A minibinder against a glutaredoxin domain-containing protein

The surface covered by this binder combines an exposed strand edge with a neighbouring helical stretch, where hydrophobic side chains lie among charged ones. It belongs to a glutaredoxin domain-containing protein from Candidatus Pacearchaeota, and the binder is a minibinder of 66 residues. Nothing here is measured in a lab: the structures are predicted, and every effect is judged by computation.

Target sequence: MKIALYSIPNCIHAEAFKIFLKKNNLPHKEIKINNENIHELRKLSFQDKISILKVTKSHGITIFTGFNEYSLNLNIIEHIKKYNPKIRT

Starting binder: MLTVNVDGDDWTFPAEGMSPESLAREFVRQYRRRRNTDDPREIRRALGSFLAAARIYREAMAEAAQ

Backbone model:
């Protein structure tokens, strides 16, 4: 499982993603969205304050547009629990 | 396979072999049905988030093909 954070500067969603990943000891790559990349993403998304988390698993890619802890827990934490029967809370 | 989380919901597509236009149309169709809405402003906002995610997916697939 590989995790990449596409972060926009001064974005609360990006900070929330980082806090979630750090709290759960999940390493990730950060890809900062610069002005050249931002124009197209800004036009496609609501406001310039949404960041994106890409989670790559062997069977597919899941992309989160904005921070949602419930969805992240289902996609990431429950996946980890399934592959490690010793539960960490 | 592509799953995009928009507004807390997962939207899943086979993606392979689908044009950007086909993906956009399929997302809008699923959104209207699942959210039971025809509000164009709500749909346009959600579509924008989806298209940003689809762009990132295509860039990832292009890098893997190098």
């Amino acid at each position: 499982m590989k995790i990449a954070l596409y972060s926009i500067p001064n974005c609360i969603h990006a900070e929330a993603f980082k806090i979630f990943l750090k709290k759960n000891n999940l390493p990730h790559k950060e890809i900062k969205i610069n002005n050249e990349n931002i124009h197209e993403l800004r036009k496609l998304s609501f406001q310039d304050k949404i960041s994106i988390l890409k989670v790559t698993k062997s069977h597919g890619i899941t992309i989160f547009t904005g921070f949602n802890e419930y969805s992240l827990n289902l996609n990431i934490i429950e996946h980890i629990k399934k592959y490690n029967p010793k539960i960490r809370t | 396979m592509l799953t995009v989380n928009v507004d807390g919901d997962d939207w899943t597509f086979p993606a392979e072999g689908m044009s950007p236009e086909s993906l956009a149309r399929e997302f809008v169709r699923q959104y209207r049905r699942r959210r039971n809405t025809d509000d164009p402003r709500e749909i346009r906002r959600a579509l924008g988030s989806f298209l940003a995610a689809a762009r990132i997916y295509r860039e990832a697939m292009a890098e893997a093909a190098q």

At the start, binder M1, T3 and N5 pair their backbone with target I61, I63 and T65, joining the binder's first strand to the target's sheet. The binder's second helix lies alongside, with L51 against target L44, A53 against target I63, and I56 against target Y6, I52 and I63. Each step changes the parent, meaning the best design so far, and is compared with it.

The first step makes M1Y, R55N and A60Q, and the variant underperforms in silico. Binder R55 had formed a salt bridge with target E40, whereas the shorter, neutral N55 only grazes target L41. Binder Y1 loses the backbone hydrogen bond that M1 made to target I61. Q60 gains a hydrogen bond to target K54, apparently too little to offset these losses. The starting design remains the parent.

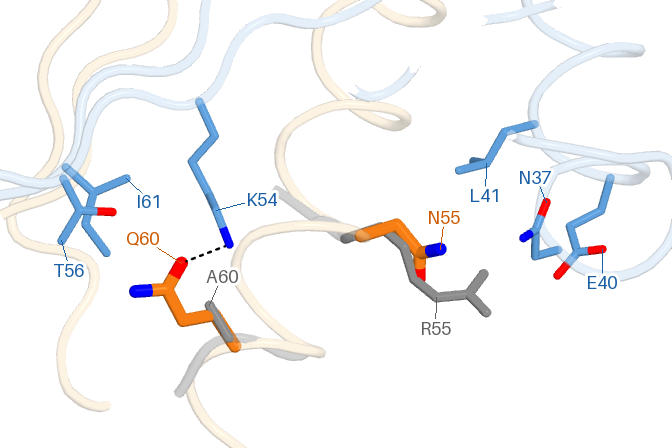
A60Q and R55N near target E40, L41 and K54, with old side chains in gray, new ones in orange and target residues in blue. The close-ups each come from a single predicted structure, whose polar contacts are dashed; a bond that most other predictions lack is treated as absent in the text.

With S49L and A52I, predicted affinity increases. Binder A52 had scarcely reached target L41, L44 and I52, and the larger isoleucine packs against all three. Binder L49 keeps the serine's contact with target T65 while offering it a nonpolar surface. Better filling of a hydrophobic patch is the likely explanation, though the two changes are not tested separately. Both are carried forward.

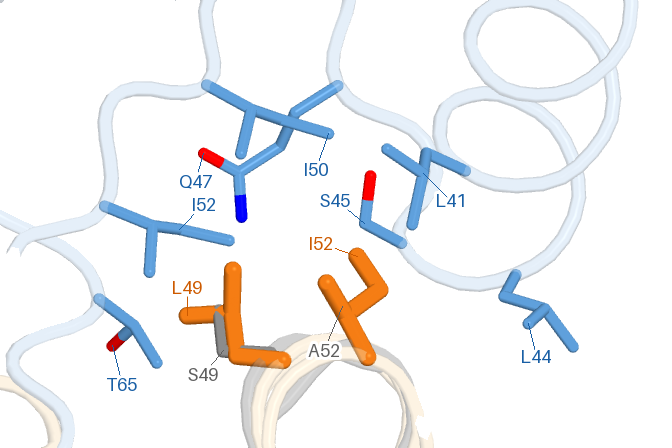
A52I and S49L with target L41, L44, I50, I52 and T65.

The pair R45F and A53M is predicted to impair binding severely. Binder F45 packs against target L41, L44, S45 and I50, where the arginine made little contact, and M53 reaches target I52 and T65 as well as I63. However, the binder shifts: its I52 leaves target L41 and its I56 leaves target I63. The added bulk seems to displace packing that was already useful, and the parent is kept.

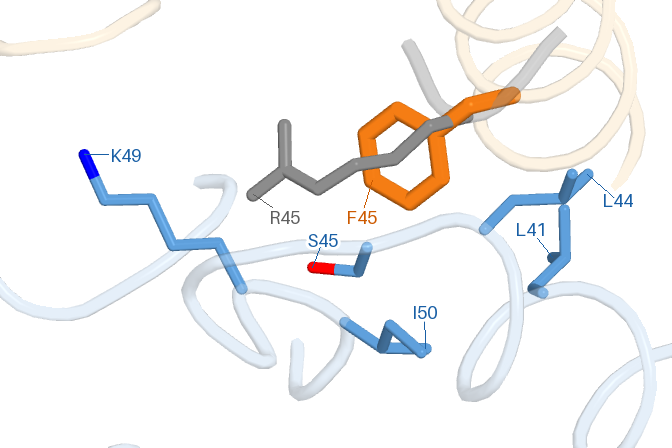
R45F near target L41, L44, S45 and I50, with the old binder laid onto the new pose.

Combining E16P, L49R and I52A leaves predicted affinity about the same. Binder A52 holds on to target L41 but gives up target L44 and I52. Meanwhile binder R49 forms a salt bridge with target D48 and packs on target I50 and T65, so a new charge pair may compensate for the lost packing. Binder position 16 makes no lasting contact in either form. None of the changes is adopted.

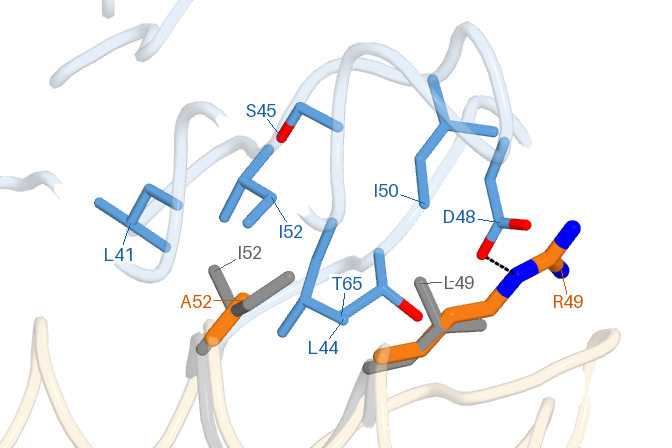
L49R and I52A with target L41, L44, D48, I50, I52 and T65.

Next come W11Y, G48S and R55E, which together outperform the parent in silico. None of the new side chains touches the target consistently, so their own contacts do not explain the gain. Binder R55 had by now only a marginal contact with target E40, leaving little to lose. Elsewhere, binder R45 forms a salt bridge with target D48, which may contribute. All three changes pass into the new parent.

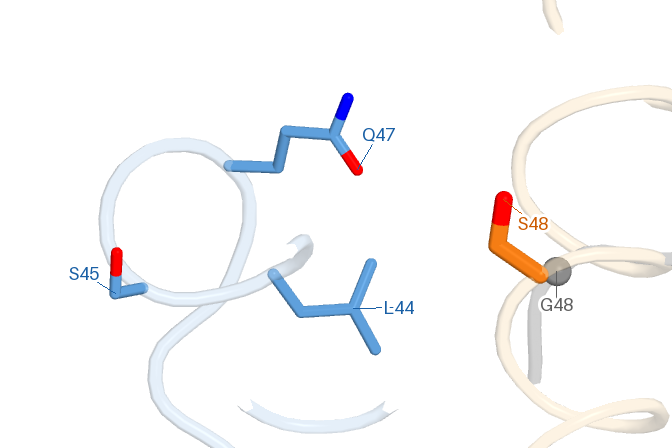
G48S beside target L44, S45 and Q47.

A step with V6H, A53W and A60W underperforms by a wide margin in silico. The complex cannot be placed with confidence, so there are no new contacts to interpret. In the parent, binder A53 sits against target I63, and A60 lies near target K54 and I61. Tryptophan could crowd either site, but the histidine may also be responsible. The parent stands.

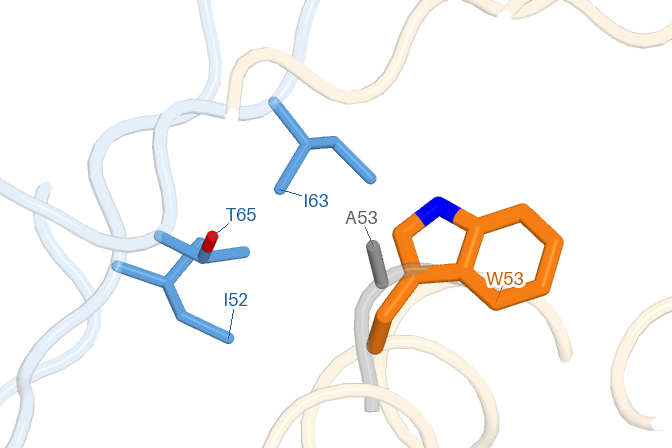
A53W with target I52, I63 and T65.

After V6I, N36G and L51R, predicted affinity increases sharply. Binder L51 had drifted out of steady contact, and R51 now packs against target E40, a suitable neighbour for a positive side chain, although target K43 is also close. Binder I6 only brushes target T65, as the valine did, and G36 stays clear of the target.

The helix also engages more broadly, with binder R45 packing on target D48, binder S48 on target L44, and binder I52 on target I38. The gain may owe as much to this seating as to any single side chain. This design becomes the parent.

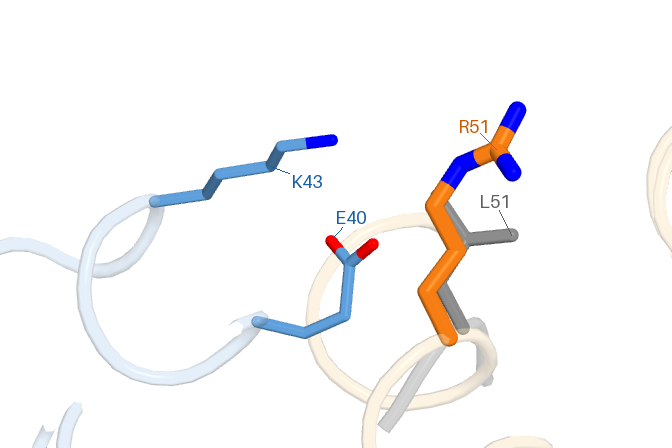
L51R with target E40 and K43.

The changes M1E, E55Y and E59R are predicted to impair binding. In the current parent, binder E55 packs on target I38 and hydrogen-bonds to the backbone of target H39 and E40. A carboxylate suits exposed backbone NH groups, which may outweigh the nearby negative charge of target E40. Y55 trades these bonds for packing on target E40 and L41, and binder S48 and L49 lose contact with target L44. Binder E1 preserves the strand pairing, while R59 hardly reaches the target. The changes are dropped.

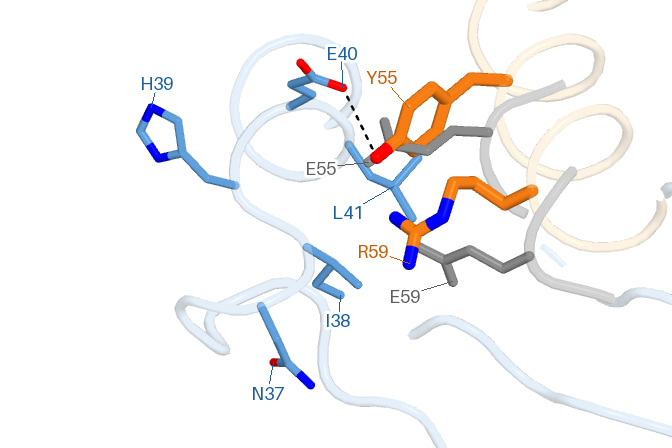
E55Y and E59R near target N37, I38, H39, E40 and L41.

With S48W and A53W, predicted affinity decreases. Binder W48 rests on target L44, as the serine did. W53 leaves target I63 for target I8, I33, S51 and I52, and the pose shifts, removing the backbone hydrogen bonds from binder N5 to target T65 and from binder G8 to target S71. Making room for the large rings appears to strain the strand pairing, and the parent is retained.

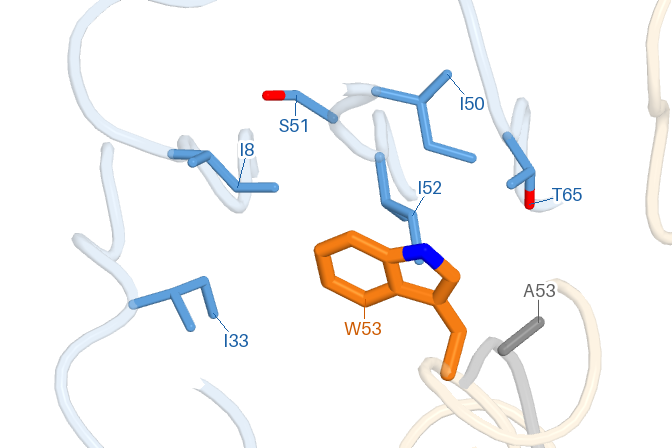
A53W near target I8, I33, S51 and I52, with the old binder laid onto the new pose.

The variant carrying I6S, G8L and R45H underperforms badly in silico. Binder H45, shorter and mostly uncharged, loses the arginine's salt bridge to target D48. L8 lacks the glycine's backbone hydrogen bond to target S71, although binder D7 picks one up, and S6 remains marginal at target T65. Binder L49 also comes away from target L44 and T65, suggesting a looser helix. The variant is set aside.

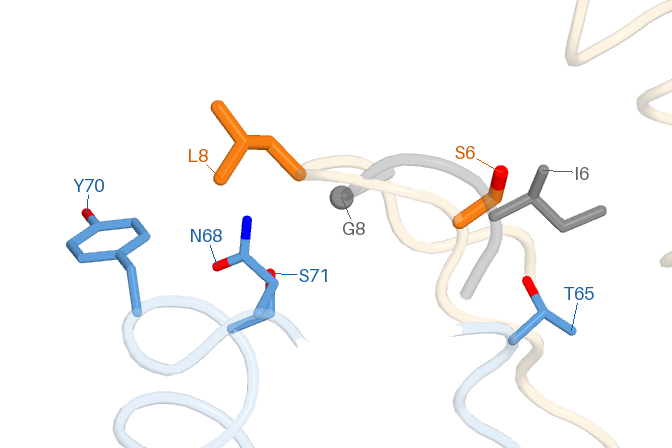
G8L and I6S with target T65, N68, Y70 and S71.

Predicted affinity falls steeply with I6F, R45M and E55A. Binder F6 packs more fully on target T65, but M45 cannot form the salt bridge with target D48, and A55 cannot reach the backbone of target H39 and E40. Binder R51 leaves target E40 too. Extra hydrophobic contact on the strand seems a poor exchange for the helix's polar anchors, so the parent stays.

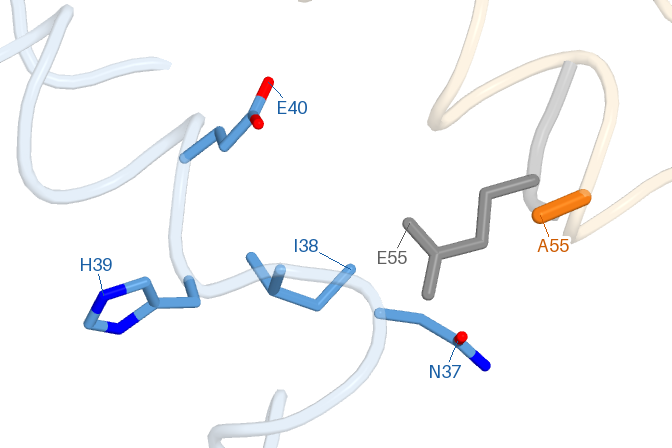
E55A near target N37, I38, H39 and E40.

Together, L2F, L49Y and I52V are predicted to impair binding greatly. Binder F2 packs on target I63, as the leucine did. Y49 gains a hydrogen bond to target D48 but loses target L44, and the smaller V52 gives up target I38, E40 and L44. With both positions off target L44, the hydrophobic centre is probably less well covered. These changes are not kept.

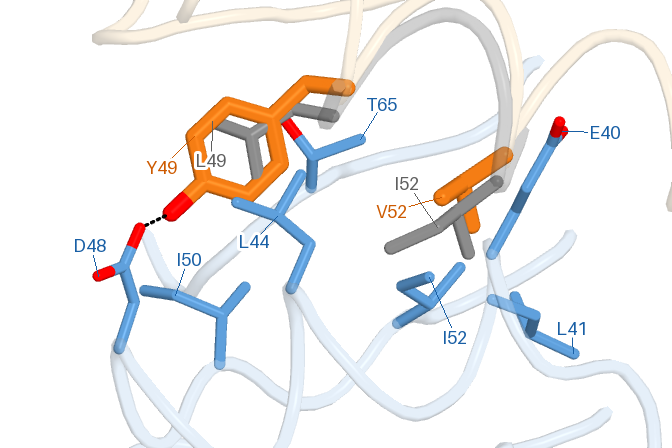
I52V and L49Y with target E40, L41, L44, D48, I50 and T65.

Another step pairs L2F with A53V and E55D, and it strongly underperforms in silico. Binder F2 and V53 both maintain packing on target I63. D55 has the glutamate's charge but is one methylene shorter, and it makes no stable contact, which suggests that reach matters here. Extra bulk at binder positions 2 and 53 could also contribute. The parent is unchanged.

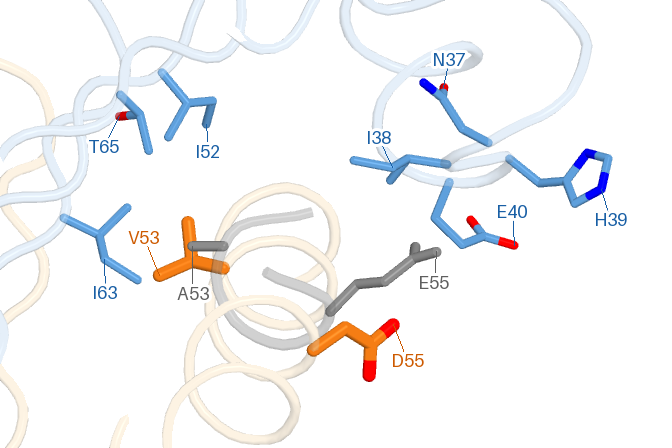
E55D and A53V with target I38, H39, E40 and I63.

For I6F, R51Y and E55L, the decrease in predicted affinity is large. Binder F6 again packs on target T65. Y51 abandons the arginine's contact with target E40, and L55 has no side-chain acceptor for the target backbone, so both end up merely skimming target L41. The salt bridge between binder R45 and target D48 disappears as well. The helix seems to lose its hold, and the variant is discarded.

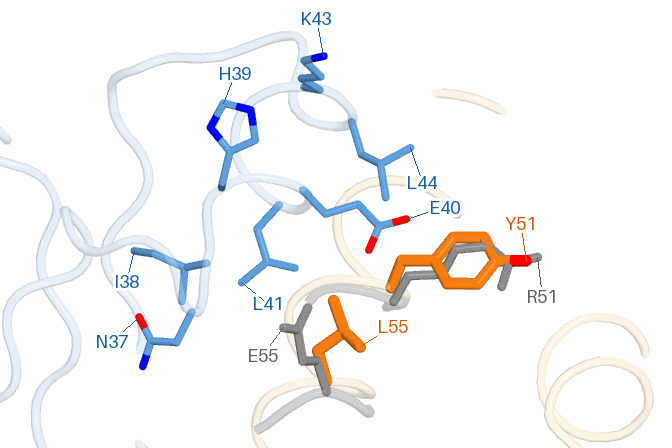
E55L and R51Y near target I38, H39, E40, L41 and K43.

Introducing P20L, I52A and E55L is predicted to impair binding markedly. Binder A52 retains only target L44 from the isoleucine's broad patch, and L55 packs on target E40 without the glutamate's hydrogen bonds. Binder position 20 stays out of contact. Alanine at binder position 52 was tolerated earlier alongside R49, but here the salt bridge to target D48 is lost rather than gained, which may help explain the difference. The parent is retained.

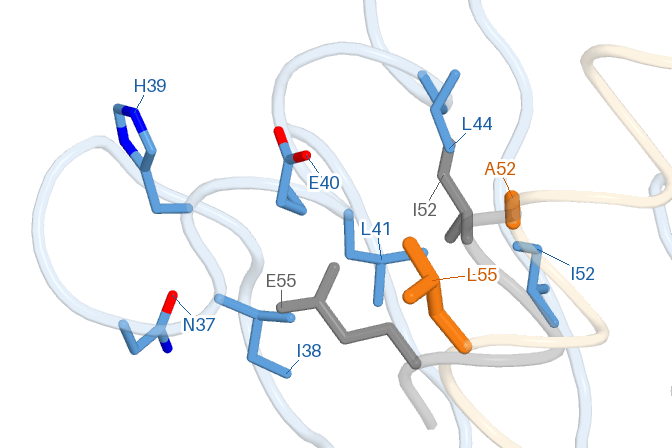
I52A and E55L with target I38, H39, E40, L41 and L44.

With N5L and I52L, the design falls far below the parent in silico. Binder L5 preserves the backbone pairing but loses the asparagine's hydrogen bond to target S71, and the bond from binder G8 to that serine goes too. Binder L52 still covers target L41, L44 and I52 but misses target I38 and E40. Either the lost polar contacts or the leucine's different branching could account for the result, and neither change is adopted.

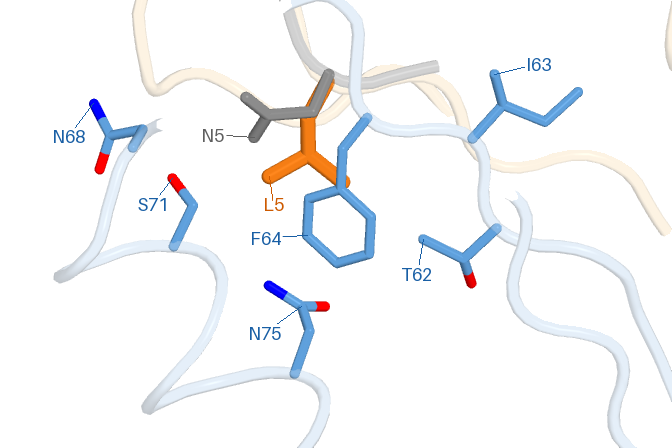
N5L with target T62, I63, F64 and S71.

The combination of N5F and A60W brings a large decrease in predicted affinity. Binder F5 packs on target T62, F64, S71 and N75, but it too lacks the hydrogen bond to target S71. Binder W60, in place of a barely engaged alanine, covers target T56, G60 and I61. Despite this added contact, binder R45 leaves target D48 and binder S48 leaves target L44, suggesting that the rings unsettle the helix. The parent is kept.

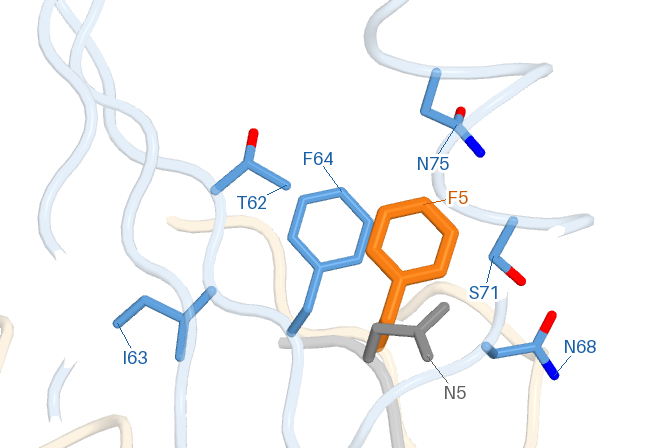
N5F with target T62, F64, S71 and N75.

The best design overall is the one produced by V6I, N36G and L51R, which also inherits S49L, A52I, W11Y, G48S and R55E. It far outperforms the starting binder in silico, and its interface is predicted with confidence.

Final binder: MLTVNIDGDDYTFPAEGMSPESLAREFVRQYRRRRGTDDPREIRRALSLFRIAAEIYREAMAEAAQ

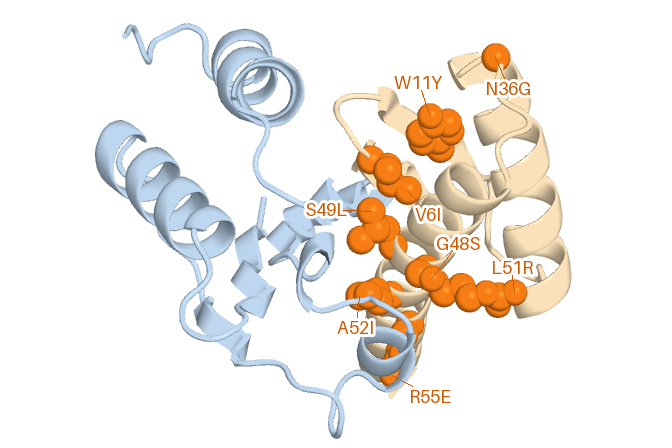
The whole final complex, with the target in pale blue, the binder in pale orange and the side chains that differ from the start as orange spheres.

The predictions favor a binder that pairs a strand with target I61, I63 and T65, using the backbone of binder positions 1, 3 and 5, with asparagine at 5 and glycine at 8 bonding to target S71. Beside it, they favor aliphatic side chains on the helix: leucine at binder position 49 over target L44, I50 and T65, isoleucine at 52 over target I38, L41, L44 and I52, and isoleucine at 56 over target Y6, I52 and I63. Binder position 53, facing target I63, does best as a small alanine.

Around this core, the predictions favor long charged side chains on the binder: arginine at 45 for target D48, arginine at 51 beside target E40, and glutamate at 55 for the backbone of target H39 and E40. They disfavor bulk at binder position 53, shortening the glutamate, and exchanging polar anchors for hydrophobic or aromatic groups, even where these add local packing. Since every step combines changes, these preferences are better supported as a pattern than at any one position.